Engineer: The target is a ketosteroid isomerase-like protein from Caulobacteraceae, possibly just one domain of it: MSVCSTLIGGSAVLAMAVGGPVSAIQSPDLDRHAVAATDIAFQAAVKRRDLATMDRILHEDFVLALGDGQTLTKAQLLAREHFVTYEQQDEDSGTQTVRVYGDTAIVTARLWLKGVGPNGTFDRRLWFSDTYIRTASGWRYAFAQASLPLPPAREEQD

The starting design is a 63-residue minibinder: MSEEEIKELLDEFFDGDFSKEIGEAMAKSMGMTLEELVEFAQENPELVKHFLEIKEYYEEKKQ

Modelled complex:
């Protein structure tokens, strides 16, 4: 939106009196911190099986692409949560990065997942890329790509 | 950091006019009311550092 389109007539100027008190707060830094905190809130909600919080954060058209190419919708992800118990569901310290591109933000981090699911125990790390979209109701988690599990660290003593 | 220390920091963070304004903007960006954000922060104390960083950044910019 150019400045020229906001200068059309005096009544348009009166209609443009919508810059609230919070306009003095710098949006890009707030956006980055808000998305970072929302990612942390989502990981905590997954760990605690807080479906209401997960539902609020997830975009209605959410898709998770797993490292093997399978996809899960929002409904499938929420249903799956009933069958998983997490011991660990946290991002490794220092690995979270948030990049803001206007109304889109991308979170990357290395996630440690440990627990028990329908197919047995799991203990793995993977990198993820999560896409957030700004909506009228806040930043919503719209897309995720998870890597395959990272190989275990090998120690070669020779 | 103790639970009492976290509660005092959150009370201080949301007590002033400027800090309340920041909290309301962050809550909106996260899709929450300010009250929900306070409850969320109490339940997720590891996030207090994010709130302090935002507060410190904007307080320095106001000077």
């Amino acid at each position: 939106m150019s400045v020229c389109s906001t200068l059309i007539g005096g009544s348009a100027v009166l209609a443009m009196a919508v810059g609230g008190p919070v306009s003095a707060i710098q949006s890009p830094d707030l956006d980055r911190h808000a998305v970072a905190a929302t990612d942390i809130a989502f990981q905590a909600a997954v760990k605690r099986r807080d479906l209401a919080t997960m539902d609020r954060i997830l975009h209605e058209d959410f898709v998770l692409a797993l490292g093997d190419g399978q996809t899960l919708t929002k409904a499938q992800l929420l249903a799956r949560e009933h069958f998983v118990t997490y011991e660990q569901q946290d991002e490794d310290s220092g690995t979270q990065t948030v990049r803001v591109y206007g109304d889109t933000a991308i979170v990357t981090a290395r996630l440690w997942l440990k627990g028990v699911g329908p197919n047995g125990t799991f203990d793995r790390r993977l990198w993820f890329s999560d896409t957030y979209i700004r909506t009228a109701s806040g930043w919503r988690y719209a897309f995720a790509q998870a890597s395959l599990p990272l190989p275990p660290a090998r120690e070669e003593q020779d | 950091m103790s639970e009492e220390e976290i509660k005092e920091l959150l009370d201080e963070f949301f007590d002033g006019d400027f800090s309340k304004e920041i909290g309301e903007a962050m809550a909106k960006s996260m899709g929450m009311t300010l009250e929900e954000l306070v409850e969320f922060a109490q339940e997720n104390p590891e996030l207090v550092k994010h709130f302090l960083e935002i507060k410190e950044y904007y307080e320095e910019k106001k000077q």

How does it sit?

Analyst: It has no reliable placement on the target, so its contacts can't be assigned. Nothing here is measured in a lab: structures and outcomes alike are computed predictions.

Engineer: What does M26Y+I54L do, in the binder's second and fourth helices?

Analyst: The mutant ranks lower. It is still unplaced, so contacts offer no explanation.

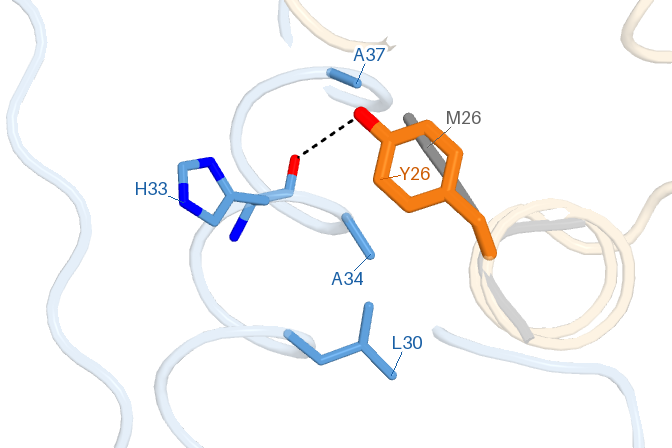
M26Y near target Leu30, His33, Ala34 and Ala37, with the old binder overlaid on the new pose (old side chain gray, new orange, target residues blue). Here and below, any dashes link polar atoms that lie close in one sampled model; the text counts only contacts that most of the models share.

Engineer: And E21A+Y58R, in the same helices?

Analyst: Predicted affinity holds level. Removing an acid and adding a base leaves the pose unresolved.

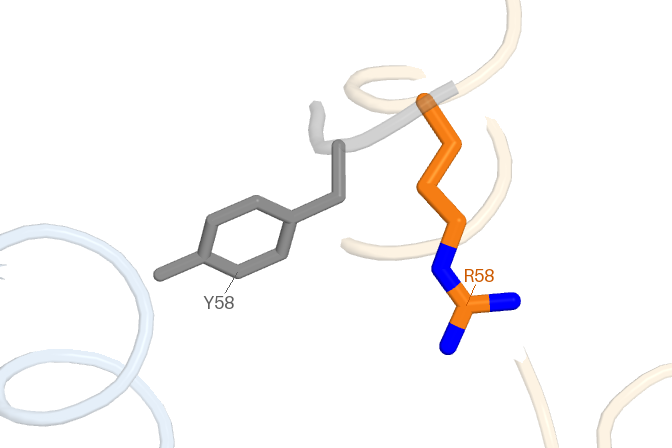
Y58R, with the old binder overlaid on the new pose and no target residue near enough to draw.

Engineer: I22V+M30Q trims one hydrophobic side chain in the second helix and makes another polar.

Analyst: Predicted affinity falls. Losing nonpolar surface might matter, but no dependable pose supports that.

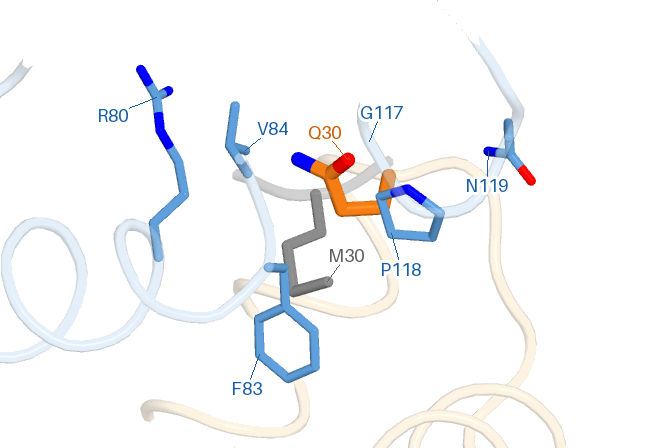
M30Q near target Arg80, Phe83, Val84 and Pro118, with the old binder overlaid on the new pose.

Engineer: What about E43M+L47Y, in the third and fourth helices?

Analyst: It ranks below the start and remains unplaced. Neither replacement can be singled out.

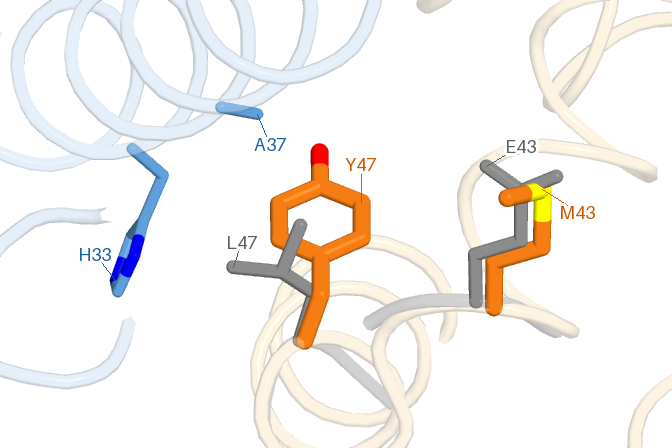
L47Y and E43M with target His33 and Ala37, the old binder overlaid on the new pose.

Engineer: E21F+N44Y puts aromatic rings in the second helix and the loop after the third.

Analyst: The ranking is essentially unchanged, and the binder finds no definite site.

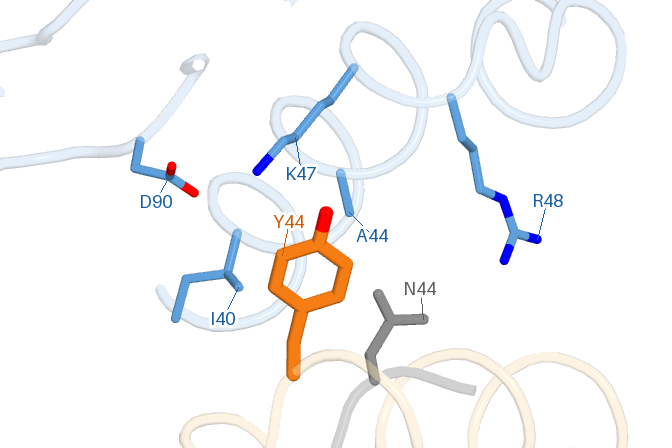
N44Y with target Ile40, Ala44, Lys47, Arg48 and Asp90.

Engineer: How about M26W+Y58L, adding a ring to the second helix and taking one from the fourth?

Analyst: This ranks lower, without a trustworthy pose. Both mutants with an aromatic at binder position 26 lose ground, though each carries another change.

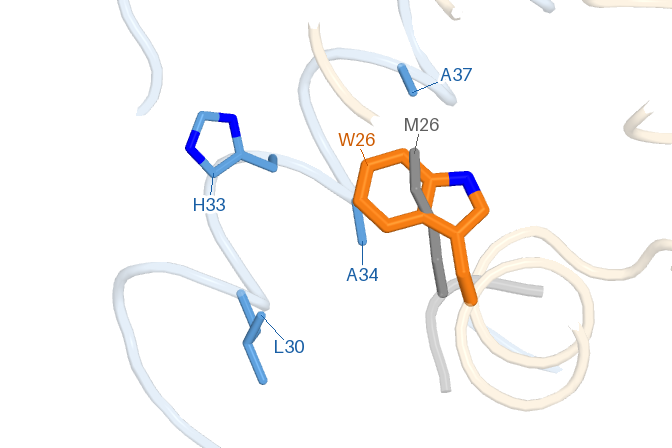
M26W with target Leu30, His33, Ala34 and Ala37.

Engineer: And E21V+M30Y, both in the second helix?

Analyst: Predicted affinity falls, with placement still uncertain. Both mutants replacing binder Met30 rank lower, hinting that it is useful without isolating it.

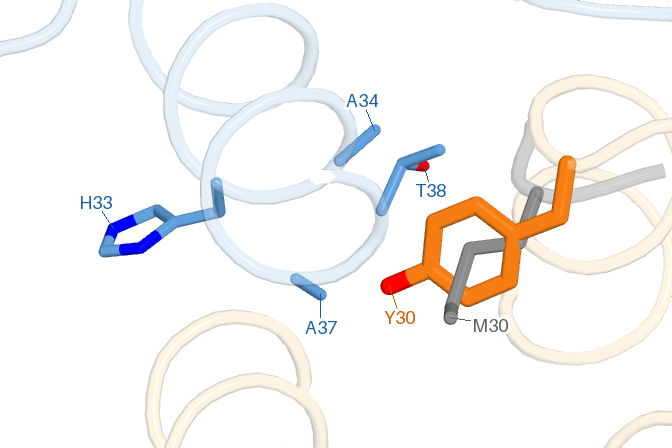
M30Y with target His33, Ala34, Ala37 and Thr38.

Engineer: Y57L swaps a ring in the fourth helix for a smaller, branched side chain.

Analyst: Predicted affinity rises, and this becomes the working design. The binder now has a credible pose, with its Leu57 against target Asp29. Leucine is no special partner for an acid, so shedding tyrosine's bulk may be what lets the helix settle.

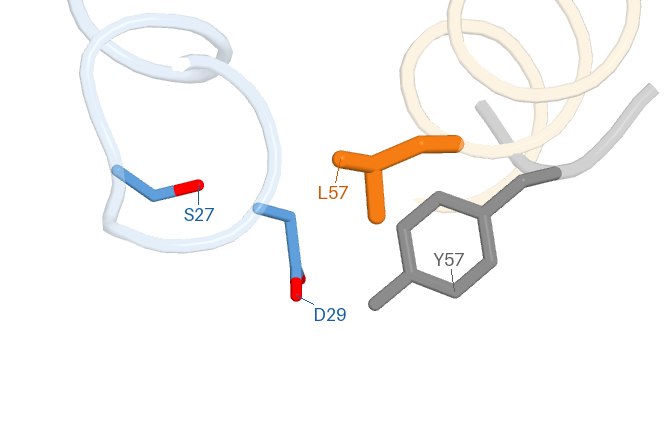
Y57L with target Ser27 and Asp29.

Engineer: Next is I22L+S29Y, in the second helix. Binder Ile22 rests on target Ile25, while binder Ser29 hydrogen-bonds to target Trp139, both backbone to backbone and through a further link.

Analyst: The mutant ranks far lower and loses its defined pose. Backbone pairing needs a close approach, which tyrosine could obstruct, though the two replacements aren't separated here.

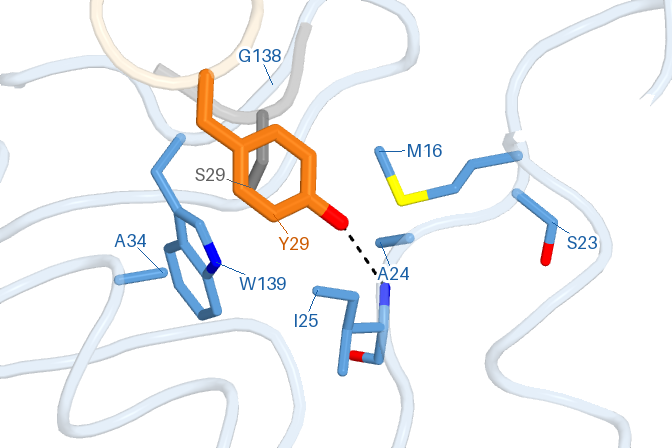
S29Y with target residues including Ile25, Ala34, Gly138 and Trp139.

Engineer: What of G16S+E46K+I54V? The binder's loop residue Gly16 has no lasting contact. In its fourth helix, Glu46 grazes target Ile40, and Ile54 lies against target Ile25, Leu30 and His33.

Analyst: It ranks higher, and all three carry forward. Binder Lys46 packs against target Ile40 and forms a salt bridge with target Asp90, while binder Val54 keeps only target His33 and binder Ser16 stays uninvolved. Binder His50 shifts its hydrogen bond to the backbone of target His33 and reaches target Ile40. Binder Ser29 loses its extra bond, and binder Met30 leaves target Ala34. A positive charge beside an acid is a plausible reason for the gain, but it isn't isolated.

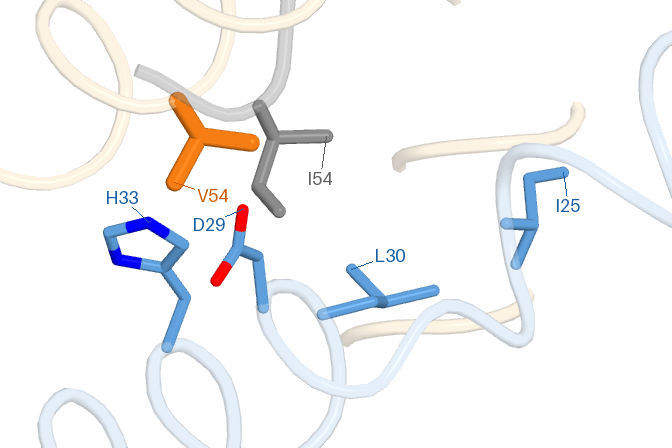
I54V with target Ile25, Asp29, Leu30 and His33.

Engineer: Now S29G+H50Y. Binder Ser29 retains its backbone pairing with target Trp139. Binder His50, in the fourth helix, bonds to the backbone of target His33 and touches target Ala37 and Ile40.

Analyst: Predicted affinity rises, so both join the working design. Binder Gly29 preserves the pairing, which needs no side chain. Binder Tyr50 hydrogen-bonds to target His33 and covers it along with target Ala36, Ala37 and Ile40. Small alanines leave room for a broad ring, which probably helps, although the glycine may contribute too.

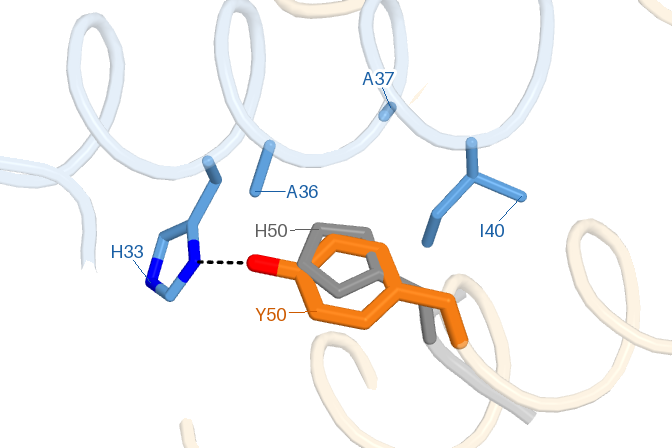
H50Y with target His33, Ala36, Ala37 and Ile40.

Engineer: Consider K28Y+Y50M+L57F. Binder Lys28, in the second helix, brushes target Gly138. Binder Tyr50 has the contacts just described, and binder Leu57 now only skims target His33.

Analyst: That ranks lower. Binder Met50 keeps the alanines and isoleucine but loses target His33. Binder Tyr28 just reaches target Ala136 and Gly138, and binder Phe57 meets target Asp29. Binder Met26 gains packing on target Leu30 and Ala34, and binder Glu36 pairs with target Arg56, to no net benefit. Losing the histidine contact may be costly, as may restoring a ring at binder position 57.

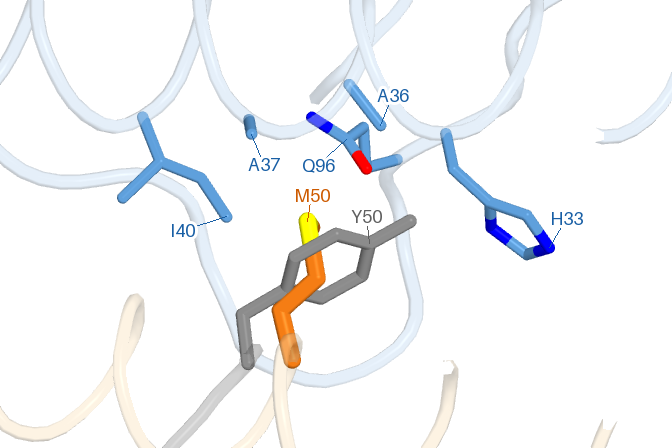
Y50M with target His33, Ala36, Ala37, Ile40 and Gln96.

Engineer: What happens with G31Y+E43Q? The binder's loop residue Gly31 lightly touches target Ser137 and Gly138, and Glu43 in its third helix forms a salt bridge with target Arg48.

Analyst: Predicted affinity falls sharply, and the pose becomes unreliable. Tyrosine may crowd a turn that suits glycine, while glutamine removes the charge facing the arginine. Either could be responsible.

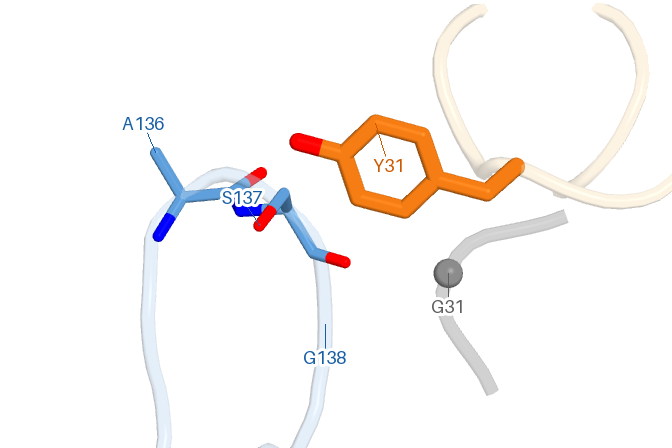
G31Y with target Ala136, Ser137 and Gly138, the mutant overlaid on the earlier pose.

Engineer: And M26I alone? Binder Met26 leans on target His33.

Analyst: It ranks about the same and isn't kept. Isoleucine makes the same contact, and binder Phe51 picks up target Ala37. Either aliphatic side chain seems adequate.

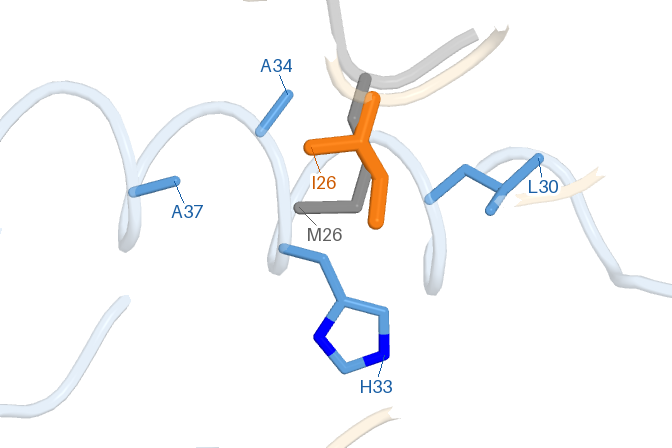
M26I with target Leu30, His33, Ala34 and Ala37.

Engineer: Then M26I+F40L? Binder Met26 is still on target His33, and Phe40 in the binder's third helix rests on target Ala41 and Thr53.

Analyst: This mutant ranks higher and becomes the working design. Binder Ile26 holds the histidine, and binder Leu40 keeps only the threonine. Binder Glu36 gains a salt bridge with target Arg56, and binder Asn44 bonds to the backbone of target Ile40, while binder Lys61 loses its bridge to target Asp29. Since M26I alone is neutral, F40L likely drives the gain, at least alongside it, perhaps by letting the helix seat better.

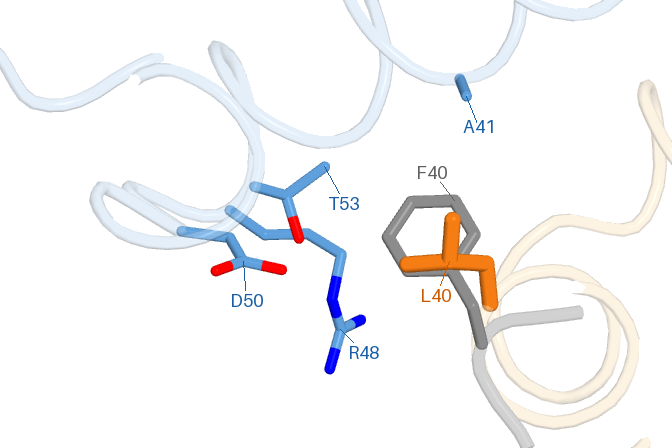
F40L with target Ala41, Arg48, Asp50 and Thr53.

Engineer: Take E36W+V54S. Binder Glu36, in the third helix, pairs with target Arg56, and binder Val54 packs against target His33.

Analyst: It ranks much lower. Binder Trp36 lies on target Ala41 and Thr53, and binder Ser54 hydrogen-bonds to target His33. Despite a few other new contacts, binder Phe18, Ile26 and Leu40 come away from target Pro21, His33 and Thr53 respectively. The bulky ring may displace its neighbors, or serine may be a poor substitute for nonpolar packing.

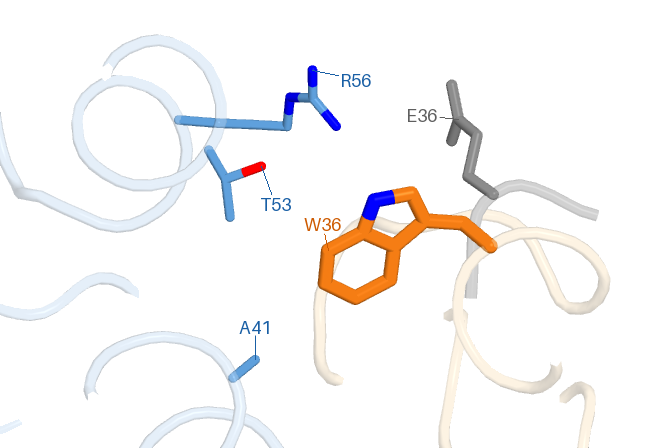
E36W with target Ala41, Thr53 and Arg56.

Engineer: How does I22L+K62Q fare? Binder Ile22 contacts target Ile25, and Lys62, near the binder's C-terminus, has no consistent partner.

Analyst: Predicted affinity rises, and both are retained. Binder Gln62 sits against target Gly20 and hydrogen-bonds to its backbone, a natural role for an amide beside a loop. Binder Leu22 only brushes target Val22, Ile25 and Leu30, but binder Phe18 gains packing on target Val22 and Ile25. The credit can't be divided, though leucine's acceptance here points toward S29Y as the trouble in I22L+S29Y.

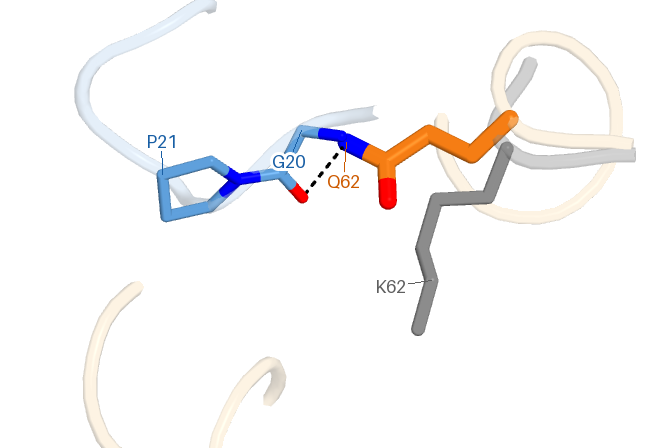
K62Q with target Gly20 and Pro21.

Engineer: What about E21Q+Q62L? Binder Glu21 touches target Val22, and binder Gln62 has that hold on target Gly20.

Analyst: Predicted affinity hardly moves, so the working design stands. Binder Gln21 keeps the valine contact, while binder Leu62 loses the hydrogen bond and merely grazes target Ala24. That bond appears dispensable, unless the other replacement compensates.

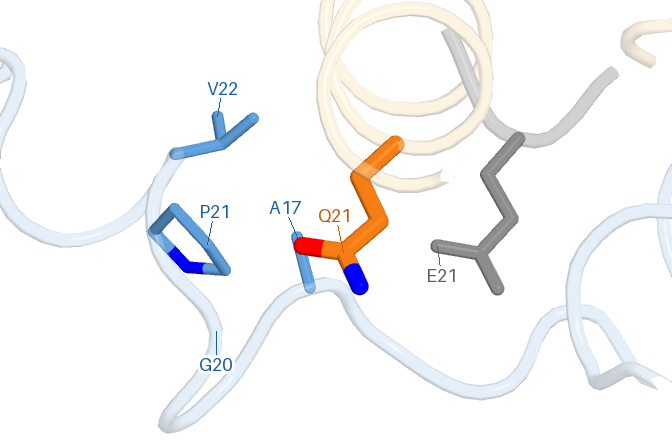
E21Q with target Ala17, Gly20, Pro21 and Val22.

Engineer: E36R reverses the charge of binder Glu36, which forms the salt bridge with target Arg56.

Analyst: The ranking stays about level, and it isn't adopted. Binder Arg36 hydrogen-bonds to target Thr53 despite the like charge of target Arg56 nearby, and binder Met30 loses its backbone bond to target Arg140. The salt bridge seems inessential, so its loss alone probably doesn't explain E36W+V54S.

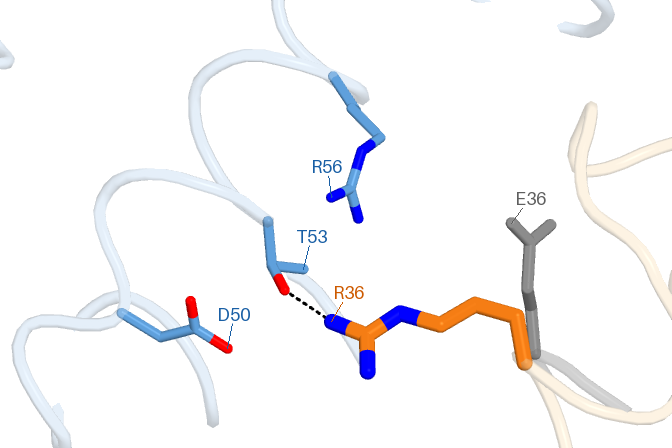
E36R with target Asp50, Thr53 and Arg56.

Engineer: Which design is best overall?

Analyst: The one reached with I22L+K62Q. It ranks far above the start, has a confidently predicted interface and carries G16S+I22L+M26I+S29G+F40L+E46K+H50Y+I54V+Y57L+K62Q. Its sequence is: MSEEEIKELLDEFFDSDFSKELGEAIAKGMGMTLEELVELAQENPKLVKYFLEVKELYEEKQQ

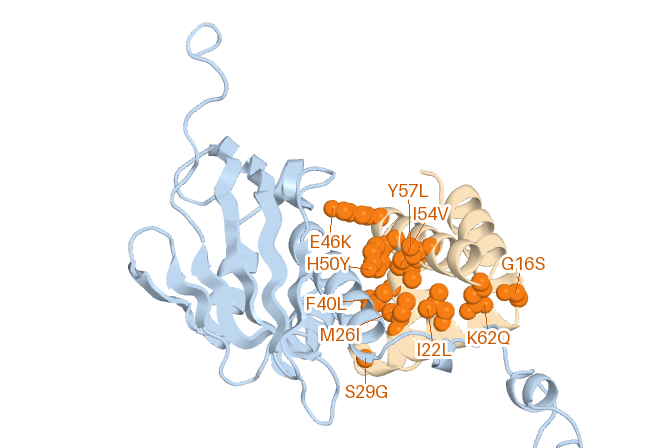
The whole final complex, with the target pale blue, the binder pale orange and side chains that differ from the start as orange spheres.

Engineer: So what does this target want from a binder?

Analyst: The predictions favor covering the target's helical face from Leu30 to Ile40 with mostly nonpolar side chains. Binder Ile26 and Val54 pack against target His33, while binder Tyr50 and Tyr58 add both rings and hydrogen bonds there. Binder Met30, Leu47 and Tyr50 surround target Ala37, and binder Phe18 covers target Pro21, Val22 and Ile25.

They also favor small residues at binder positions 29 and 31, whose backbones bond to target Trp139 and Arg56, and leucine over an aromatic at binder positions 40 and 57. At the edge, binder Lys46 and Glu43 complement target Asp90 and Arg48, though neither is tested alone. The charge at binder position 36 and the amide at 62 look negotiable.

The changes to avoid are bulky rings at binder positions 26, 29, 31 and 36, and giving up Met30, Glu43, Tyr50 or the nonpolar side chain at 54. Those warnings come from combined replacements, so each is an inference about predicted binding.